# Recognition of Skt5p by an antibody Fv

The target was Skt5p from Rhizophagus irregularis: MMLGYCYNNGIGTKINKQKAFELYQNAAILGDDTAQFNLALMYEEGDGITKDIGKAIYWYEKSAKQGDQDAQIKLKNLKKNK

The starting Fv, numbered sequentially along each chain, was: VH: QVQLQESGPGLVKPSETLSLTCTVSGFSVTSYDLHWVRQAPGKGLEWLGVIDMYGRTQYNTPFTSRLTISVDTSKNQFSLKLSSVTAADTAVYYCAREEIWGFDHWGQGTLVTVSS VL: EIVLTQSPDFQSVTPKEKVTITCRASQSVSSYLHWYQQKPDQSPKLLIKHGSTLASGIPSRFSGSGSGTDFTLTINSLEAEDAATYYCQQDKKSPWTFGQGTKLEIK

The two are predicted to dock like this:
């Protein structure tokens, strides 16, 4: 997860959204709630990957169940609009 | 449009493996978390386990040593195997799709009887 | 494991009456509680999701309320077709669990 954050934000390296996505996805699958939230953000915005609201909601839900309040807010707004 | 349908033998002998397949249409097995739920005759619903869209599984505690859930993407199917069955495993077995909140589509259910 | 306890186990009711079914969780499930209807020889049908959101195609006489540990399913003007068994279910924490069910019959 920390390495994904560095690639996403250019800390100690150039910004590399594809590597950030791959690292976030691996960490999210392993249950990291912060990675799940960040992966959902990437899918919602199409940041380094093709926008996919369905997958954004999927990962926000996984993060929200672990207590991430920002994910809960995102879900409410996305489900309301869809 | 969205449909799930269970199939498999209705009669299984004690100590053998119960094997069921859920065939889905209207969606891909790789796009949702997919569940098995059972209901003993006259009893309530019991969650068995899930396979997520990445192929990872979670099983209810009593079944962790006996239950296998798997997916066949080429046939758009997912399956249940429950080993070492006893009469206590007699039930109607349902497959179900998890929409974000709850199980929005279920198969019709198939009765499996464990008997000599 | 989160245990869901429904009340009552059984209720015989007259059409047009208001019916209330409760579900109590052994620990907080936040709003990750859903309600299903199951008619005899049929699959369960999702009624209420996430505490209070009506599922697609469900009549407005059904409503859900509550959060945390205490949840209520309400049927405001019972119709004959509402005779069924009702289940609550939580998906806050694995393993997913169901309540024991509440059977409604029509007088």
């Amino acid at each position: 997860m920390m390495l994904g954050y560095c690639y996403n934000n250019g800390i100690g390296t150039k910004i590399n959204k594809q590597k950030a996505f791959e690292l976030y996805q691996n960490a999210a699958i392993l249950g990291d709630d912060t990675a799940q939230f960040n992966l959902a953000l990437m899918y919602e915005e199409g940041d380094g990957i093709t926008k996919d609201i369905g997958k954004a909601i999927y990962w926000y839900e996984k993060s929200a169940k672990q207590g991430d309040q920002d994910a809960q807010i995102k879900l409410k707004n996305l489900k309301k609009n869809k | 449009q969205v449909q799930l349908q269970e199939s498999g033998p209705g009669l299984v002998k004690p100590s053998e493996t119960l094997s069921l397949t859920c065939t889905v249409s209207g969606f891909s097995v790789t796009s949702y978390d997919l569940h098995w739920v059972r209901q003993a005759p006259g009893k309530g619903l019991e969650w068995l386990g899930v396979i997520d869209m990445y192929g990872r599984t979670q099983y209810n505690t009593p079944f962790t040593s006996r239950l296998t859930i798997s997916v066949d993407t080429s046939k758009n199917q997912f399956s249940l195997k429950l080993s070492s069955v006893t009469a206590a495993d007699t039930a109607v077995y349902y497959c179900a799709r998890e929409e974000i909140w709850g199980f929005d589509h279920w198969g019709q259910g198939t009765l499996v009887t464990v008997s000599s | 494991e989160i245990v869901l306890t429904q009340s009552p186990d059984f209720q015989s009711v007259t059409p047009k009456e208001k019916v209330t079914i409760t579900c109590r969780a052994s620990q907080s499930v936040s709003s990750y509680l859903h309600w299903y209807q199951q008619k005899p020889d049929q699959s369960p049908k999702l009624l209420i999701k996430h505490g209070s959101t009506l599922a697609s195609g469900i009549p407005s006489r059904f409503s859900g309320s509550g959060s945390g540990t205490d949840f209520t399913l309400t049927i405001n003007s019972l119709e004959a077709e509402d005779a069924a068994t009702y289940y609550c279910q939580q998906d806050k924490k694995s393993p997913w669990t169901f309540g024991q069910g509440t059977k409604l019959e029509i007088k």

All structures and outcomes here were computed, and none was confirmed by experiment.

## The CDR3 loops at target Glu61 and Lys65

The first design combined VH W101Y with VL K92L. VH Trp101 had hydrogen-bonded to target Glu61 and rested against Lys79, while VL Lys92 had bonded to the backbone of target Lys65. Predicted affinity rose, and both mutations were kept. VH Tyr101 both bonded to and packed against Glu61, and VL Leu92 lay against Lys65. Either contact could have contributed.

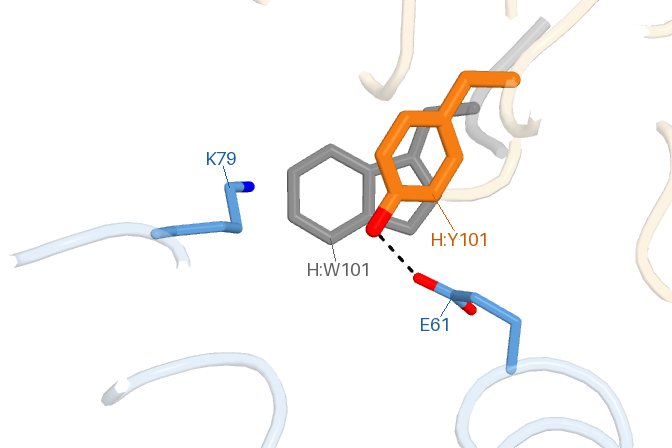
VH W101Y beside target Glu61 and Lys79, with the old side chain gray, the new one orange and target residues blue. The close-ups each come from a single predicted structure, whose polar contacts are dashed; the discussion ignores those that don't recur across predictions.

VL D91M replaced an aspartate that held target Lys65 through a salt bridge and a backbone hydrogen bond. The design ranked far worse than the best design so far and could not be placed reliably on the target. Methionine probably left the lysine's positive charge without an important partner.

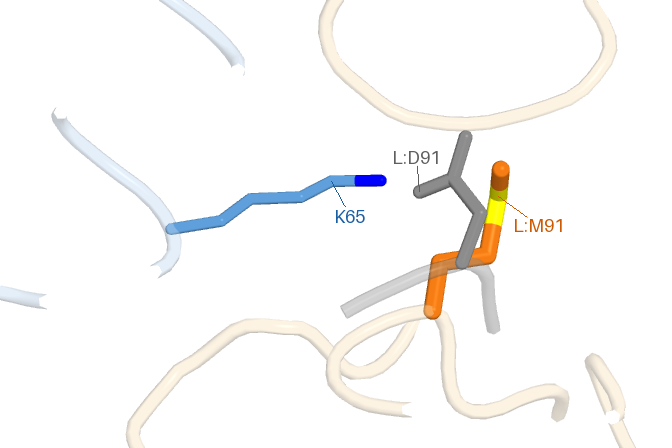
VL D91M beside target Lys65.

VH Y101W put tryptophan back in place of the tyrosine lying against target Glu61. The reversal was expected to hurt. Tryptophan kept the Glu61 hydrogen bond and reached target Lys79, and VH Glu98 gained a salt bridge to target Lys65. With VL Leu92 unchanged, this comparison favored tyrosine in its own right, perhaps for its closer fit against Glu61.

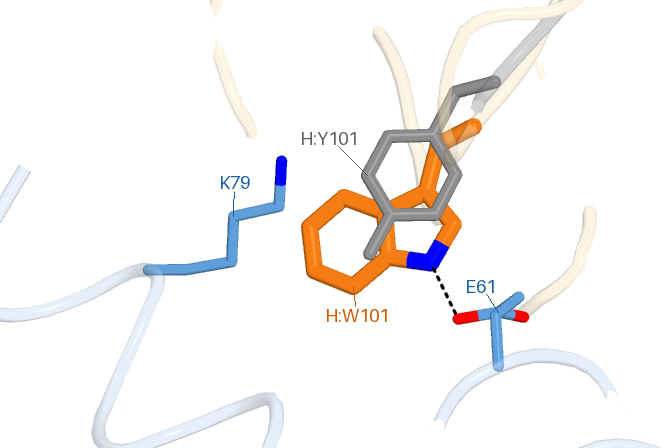
VH Y101W with target Glu61 and Lys79.

The next design paired VH Y101W, at the Glu61 contact, with VH S31D, at a CDR-H1 serine that had no lasting hold on the target. It was predicted to bind more weakly. Its position was uncertain, so contacts could not show what the aspartate did.

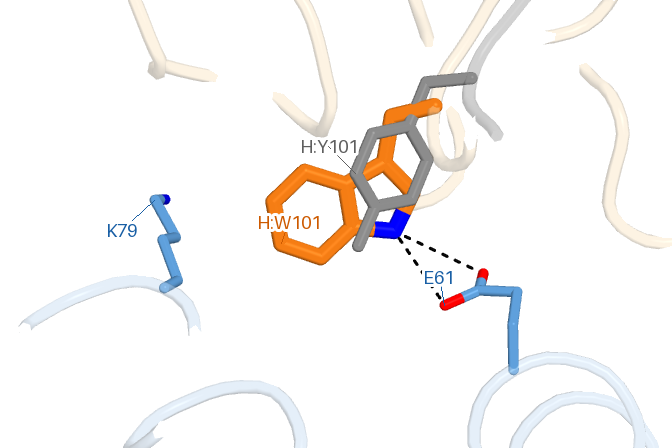
VH Y101W near target Glu61 and Lys79.

## The aromatic contacts at target Tyr58, Trp59 and Glu61

VH M53W, Y54L and Y101H came together. VH Met53 had leaned on target Tyr58, VH Tyr54 had packed against target Ile29 and Trp59 and hydrogen-bonded to the latter, and VH Tyr101 had held Glu61. Predicted affinity fell sharply, and no dependable binding mode emerged. Crowding by tryptophan or the loss of either tyrosine could have been responsible.

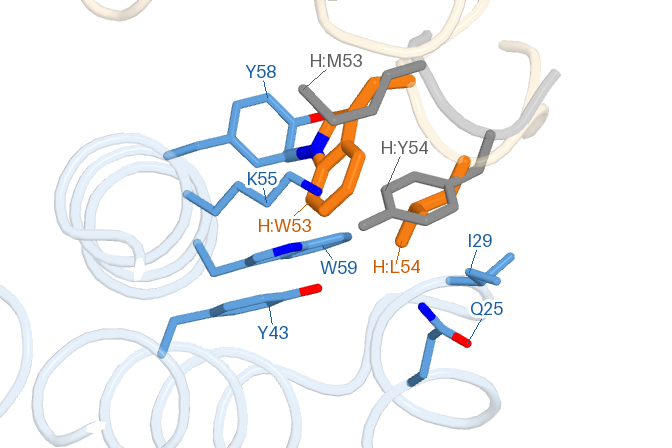
VH M53W and Y54L among target residues including Ile29, Tyr58 and Trp59.

VH Y101F removed only the hydroxyl from the tyrosine bonded to target Glu61. This design ranked far worse, with no trustworthy arrangement of the complex. One plausible reading was that a ring beside the carboxylate was costly when it displaced water without offering a hydrogen bond.

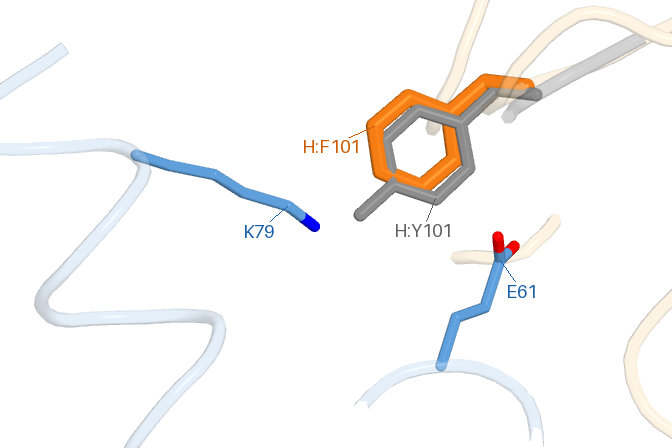
VH Y101F beside target Glu61 and Lys79.

Another design joined VH M53Y and Y54L to VL D91H, altering the packing against target Ile29, Tyr58 and Trp59 along with the salt bridge to Lys65. It was predicted to bind much more weakly and had no settled placement. Losing VL Asp91 may have been enough, given the methionine result, but the VH mutations were not tested alone.

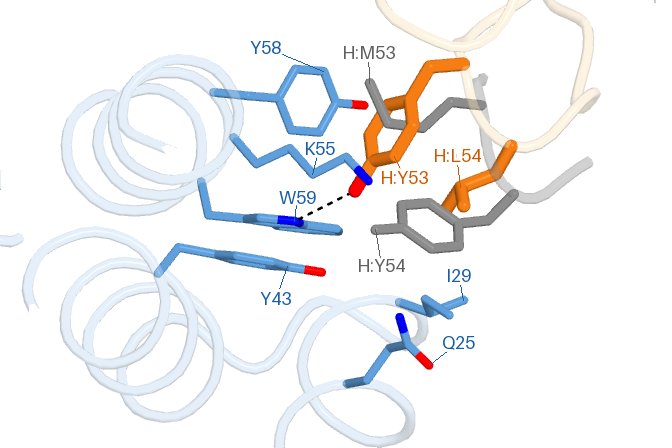
VH M53Y and Y54L among target residues including Ile29, Tyr58 and Trp59.

VH Y101A was combined with VL Y32Q and H50E. Both tyrosines had bonded to and packed against target Glu61, VL Tyr32 had also lain against Lys65, and VL His50 had grazed Lys79. The combination was expected to hurt greatly. Its contacts could not be modelled reliably, though removing both rings probably left Glu61 poorly enclosed.

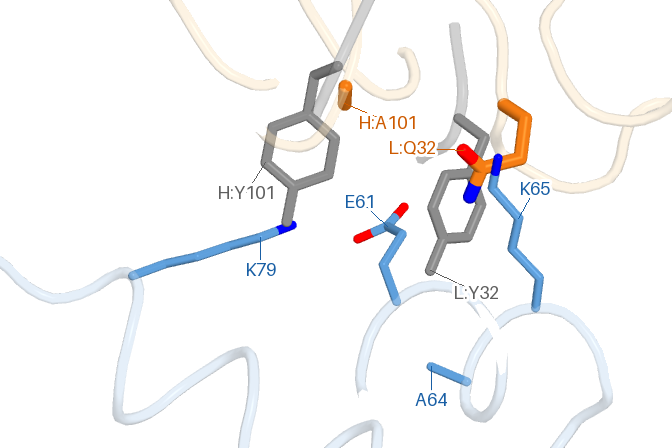
VL Y32Q and VH Y101A with target Glu61, Ala64, Lys65 and Lys79.

## The VL edge at target Lys79

VL S31E placed an acid at a CDR-L1 serine that made no persistent target contact. The design was predicted to bind more tightly and became the best design so far. VL Glu31 only brushed target Lys79, but VL His50 gained a hydrogen bond to it. The added negative charge may have helped to position the lysine.

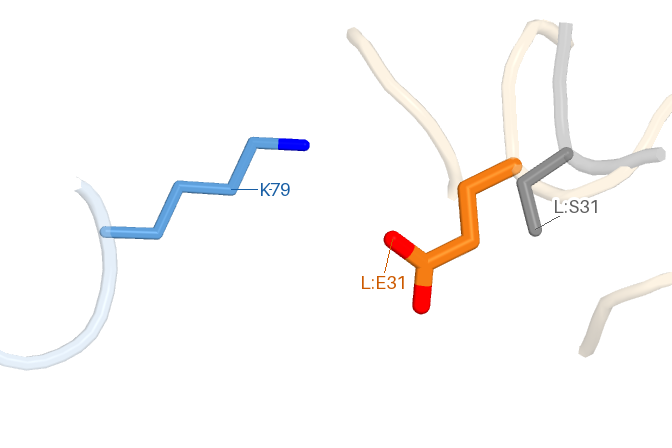
VL S31E near target Lys79.

## The VH loops from target Ile29 to Lys62

VH D33F replaced an aspartate that formed a salt bridge with target Lys62 and both bonded to and packed against Tyr58. Predicted affinity fell steeply, and no reliable pose was found. Phenylalanine could supply neither polar interaction, and its bulk may have added to the cost.

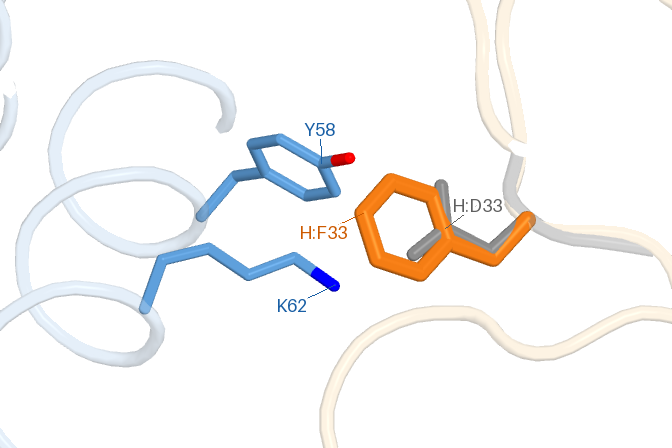
VH D33F laid onto the earlier design's pose, with target Tyr58 and Lys62.

VH D52T and E99D were made alongside VL S94N. VH Asp52 had skimmed target Tyr58, and the other two residues had no regular partner on the target. The design ranked better, and all three mutations were carried forward. The new side chains engaged the target no more than the old. However, VH Tyr54 now also packed against Tyr58, and VH Arg56 gained a bond to the backbone of target Leu30 while losing its packing against Ile29. CDR-H2 may have shifted, though no single mutation could be credited.

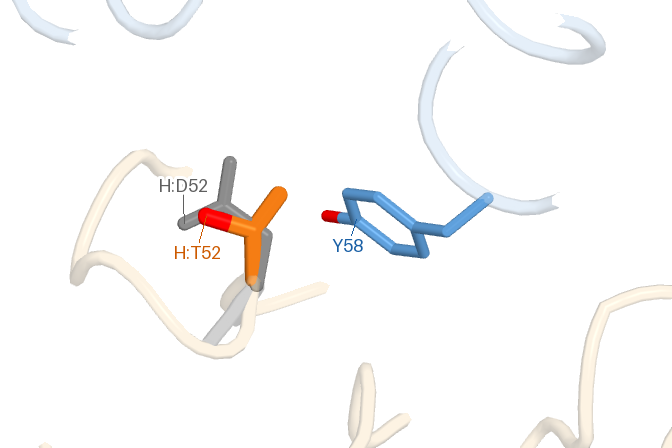
VH D52T beside target Tyr58.

VH Y101G removed the whole side chain that lay against and bonded to target Glu61. Predicted affinity was essentially unchanged, and tyrosine stayed. Glycine scarcely reached Glu61, which also lost its packing with VH Ile100 and its bond to VL Tyr32, and sat near the like charges of VH Glu98 and VL Asp91. A new bond from VL His50 to Glu61 may have compensated, using room that phenylalanine would not have left, but the contacts did not fully explain this tolerance.

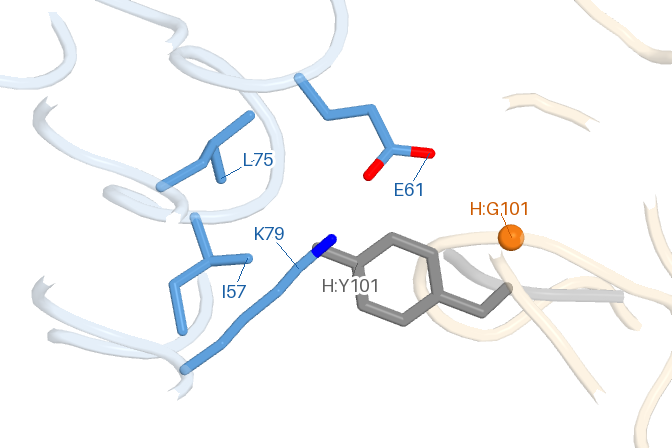
VH Y101G with target Ile57, Glu61, Leu75 and Lys79.

VH R56K and Y101W were tried with VL E31K. VH Arg56 had bonded to the backbone of target Ile29 and Leu30, VH Tyr101 had held Glu61, and VL Glu31 by then had no stable contact. The design ranked worse. VH Lys56 only grazed Ile29 and Leu30, while VH Trp101 bonded to Glu61 and packed against it and Lys79. VL Lys31 made no lasting contact, and VL His50 lost its bond to Lys79. Charge repulsion there may have added to the cost of tryptophan.

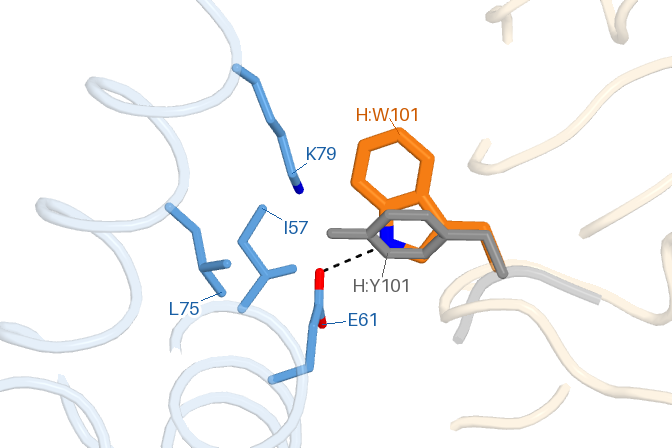
VH Y101W with target Ile57, Glu61, Leu75 and Lys79.

VH R56S shortened the arginine that bonded to the backbone of target Ile29 and Leu30, and VL L33V trimmed a leucine with no consistent target contact. Together they were expected to help, and both were retained. VH Ser56 merely brushed Ile29, and VL Val33 gained no partner. The contacts did not explain the gain, but suggested that the arginine's bonds were dispensable.

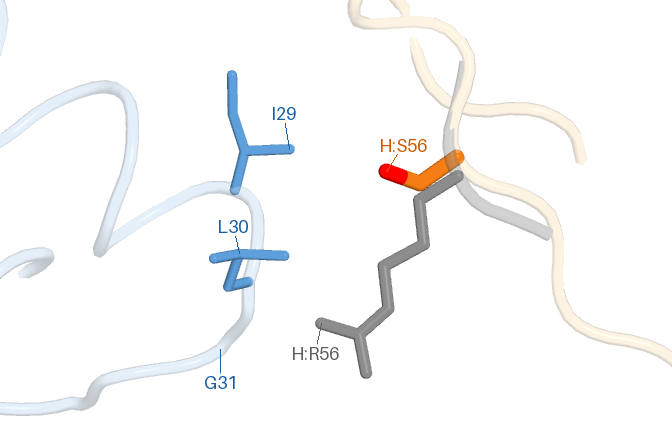
VH R56S near target Ile29, Leu30 and Gly31.

## The helix face from target Ile57 to Lys65

On this background, VH Y101W alone replaced the tyrosine at target Glu61. Predicted affinity fell. Tryptophan preserved both the hydrogen bond and the packing with Glu61 and added contact with target Lys79, so lost contacts could not account for the result. The larger ring may simply have fitted less comfortably.

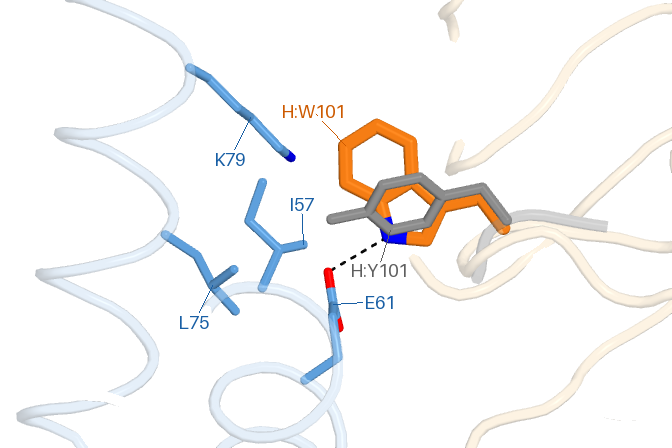
VH Y101W among target Ile57, Glu61, Leu75 and Lys79.

VH I100Q was paired with VL Y32W. VH Ile100 had nestled against target Ile57, Tyr58 and Glu61, while VL Tyr32 had bonded to Glu61 and packed against it and Lys65. The pair ranked far worse than the best design so far and gave no convincing complex. A polar amide at a hydrophobic contact, a bulkier ring lacking the hydroxyl, or both could have been the cause.

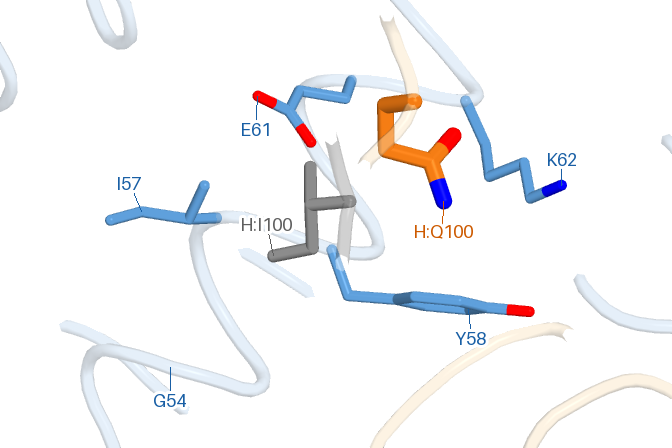
VH I100Q among target residues including Ile57, Tyr58 and Glu61.

VH D33L and I100H changed the aspartate that held target Tyr58 and Lys62 and the isoleucine seated on Ile57, Tyr58 and Glu61. The design was predicted to bind far more weakly, and its placement was unresolved. As with phenylalanine, the missing carboxylate was a likely cause, although the histidine's share could not be separated.

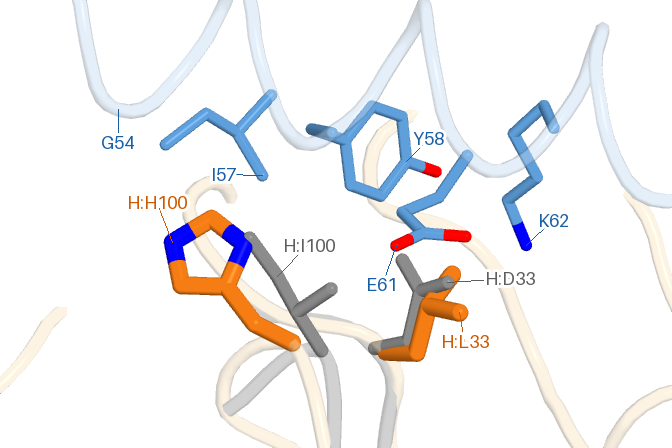
VH D33L and I100H laid onto the earlier design's pose, with target Gly54, Ile57, Tyr58, Glu61 and Lys62.

## The interface as a whole

The best design overall carried VH D52T, R56S, E99D and W101Y with VL S31E, L33V, K92L and S94N. It ranked far better than the start, and its interface was predicted with confidence.

Its sequence was: VH: QVQLQESGPGLVKPSETLSLTCTVSGFSVTSYDLHWVRQAPGKGLEWLGVITMYGSTQYNTPFTSRLTISVDTSKNQFSLKLSSVTAADTAVYYCAREDIYGFDHWGQGTLVTVSS VL: EIVLTQSPDFQSVTPKEKVTITCRASQSVSEYVHWYQQKPDQSPKLLIKHGSTLASGIPSRFSGSGSGTDFTLTINSLEAEDAATYYCQQDLKNPWTFGQGTKLEIK

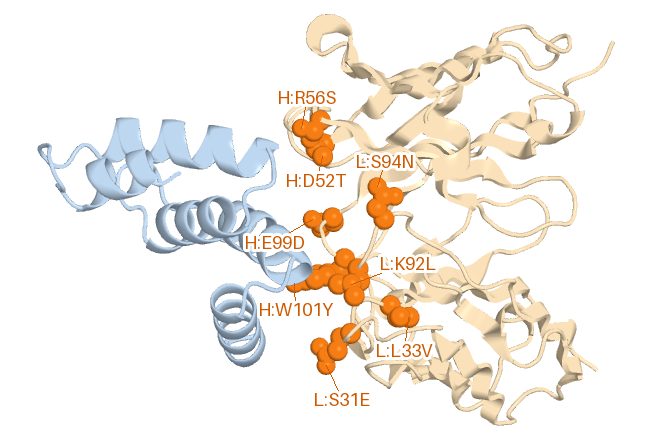
The whole final complex, with the target pale blue, the binder pale orange and side chains that differ from the start as orange spheres.

The predictions favored aspartates facing the target's lysines, with VH Asp33 at Lys62 and Tyr58, and VL Asp91 at Lys65. Between and around them, the best design kept hydrophobic or aromatic side chains: VH Met53, Tyr54 and Ile100 surrounded target Tyr58, and VL Tyr32 and Leu92 flanked Lys65, although these positions were changed only in combinations. Target Glu61 was met by hydrogen-bonding tyrosines at VH 101 and VL 32, and an acid at VL 31 was favored near target Lys79, which bonded to VL His50.

The predictions argued against replacing either key aspartate with a nonpolar residue, and against the combinations that disturbed the packing around target Tyr58. At VH 101 they favored tyrosine and tolerated glycine, while tryptophan and especially phenylalanine were side chains to avoid.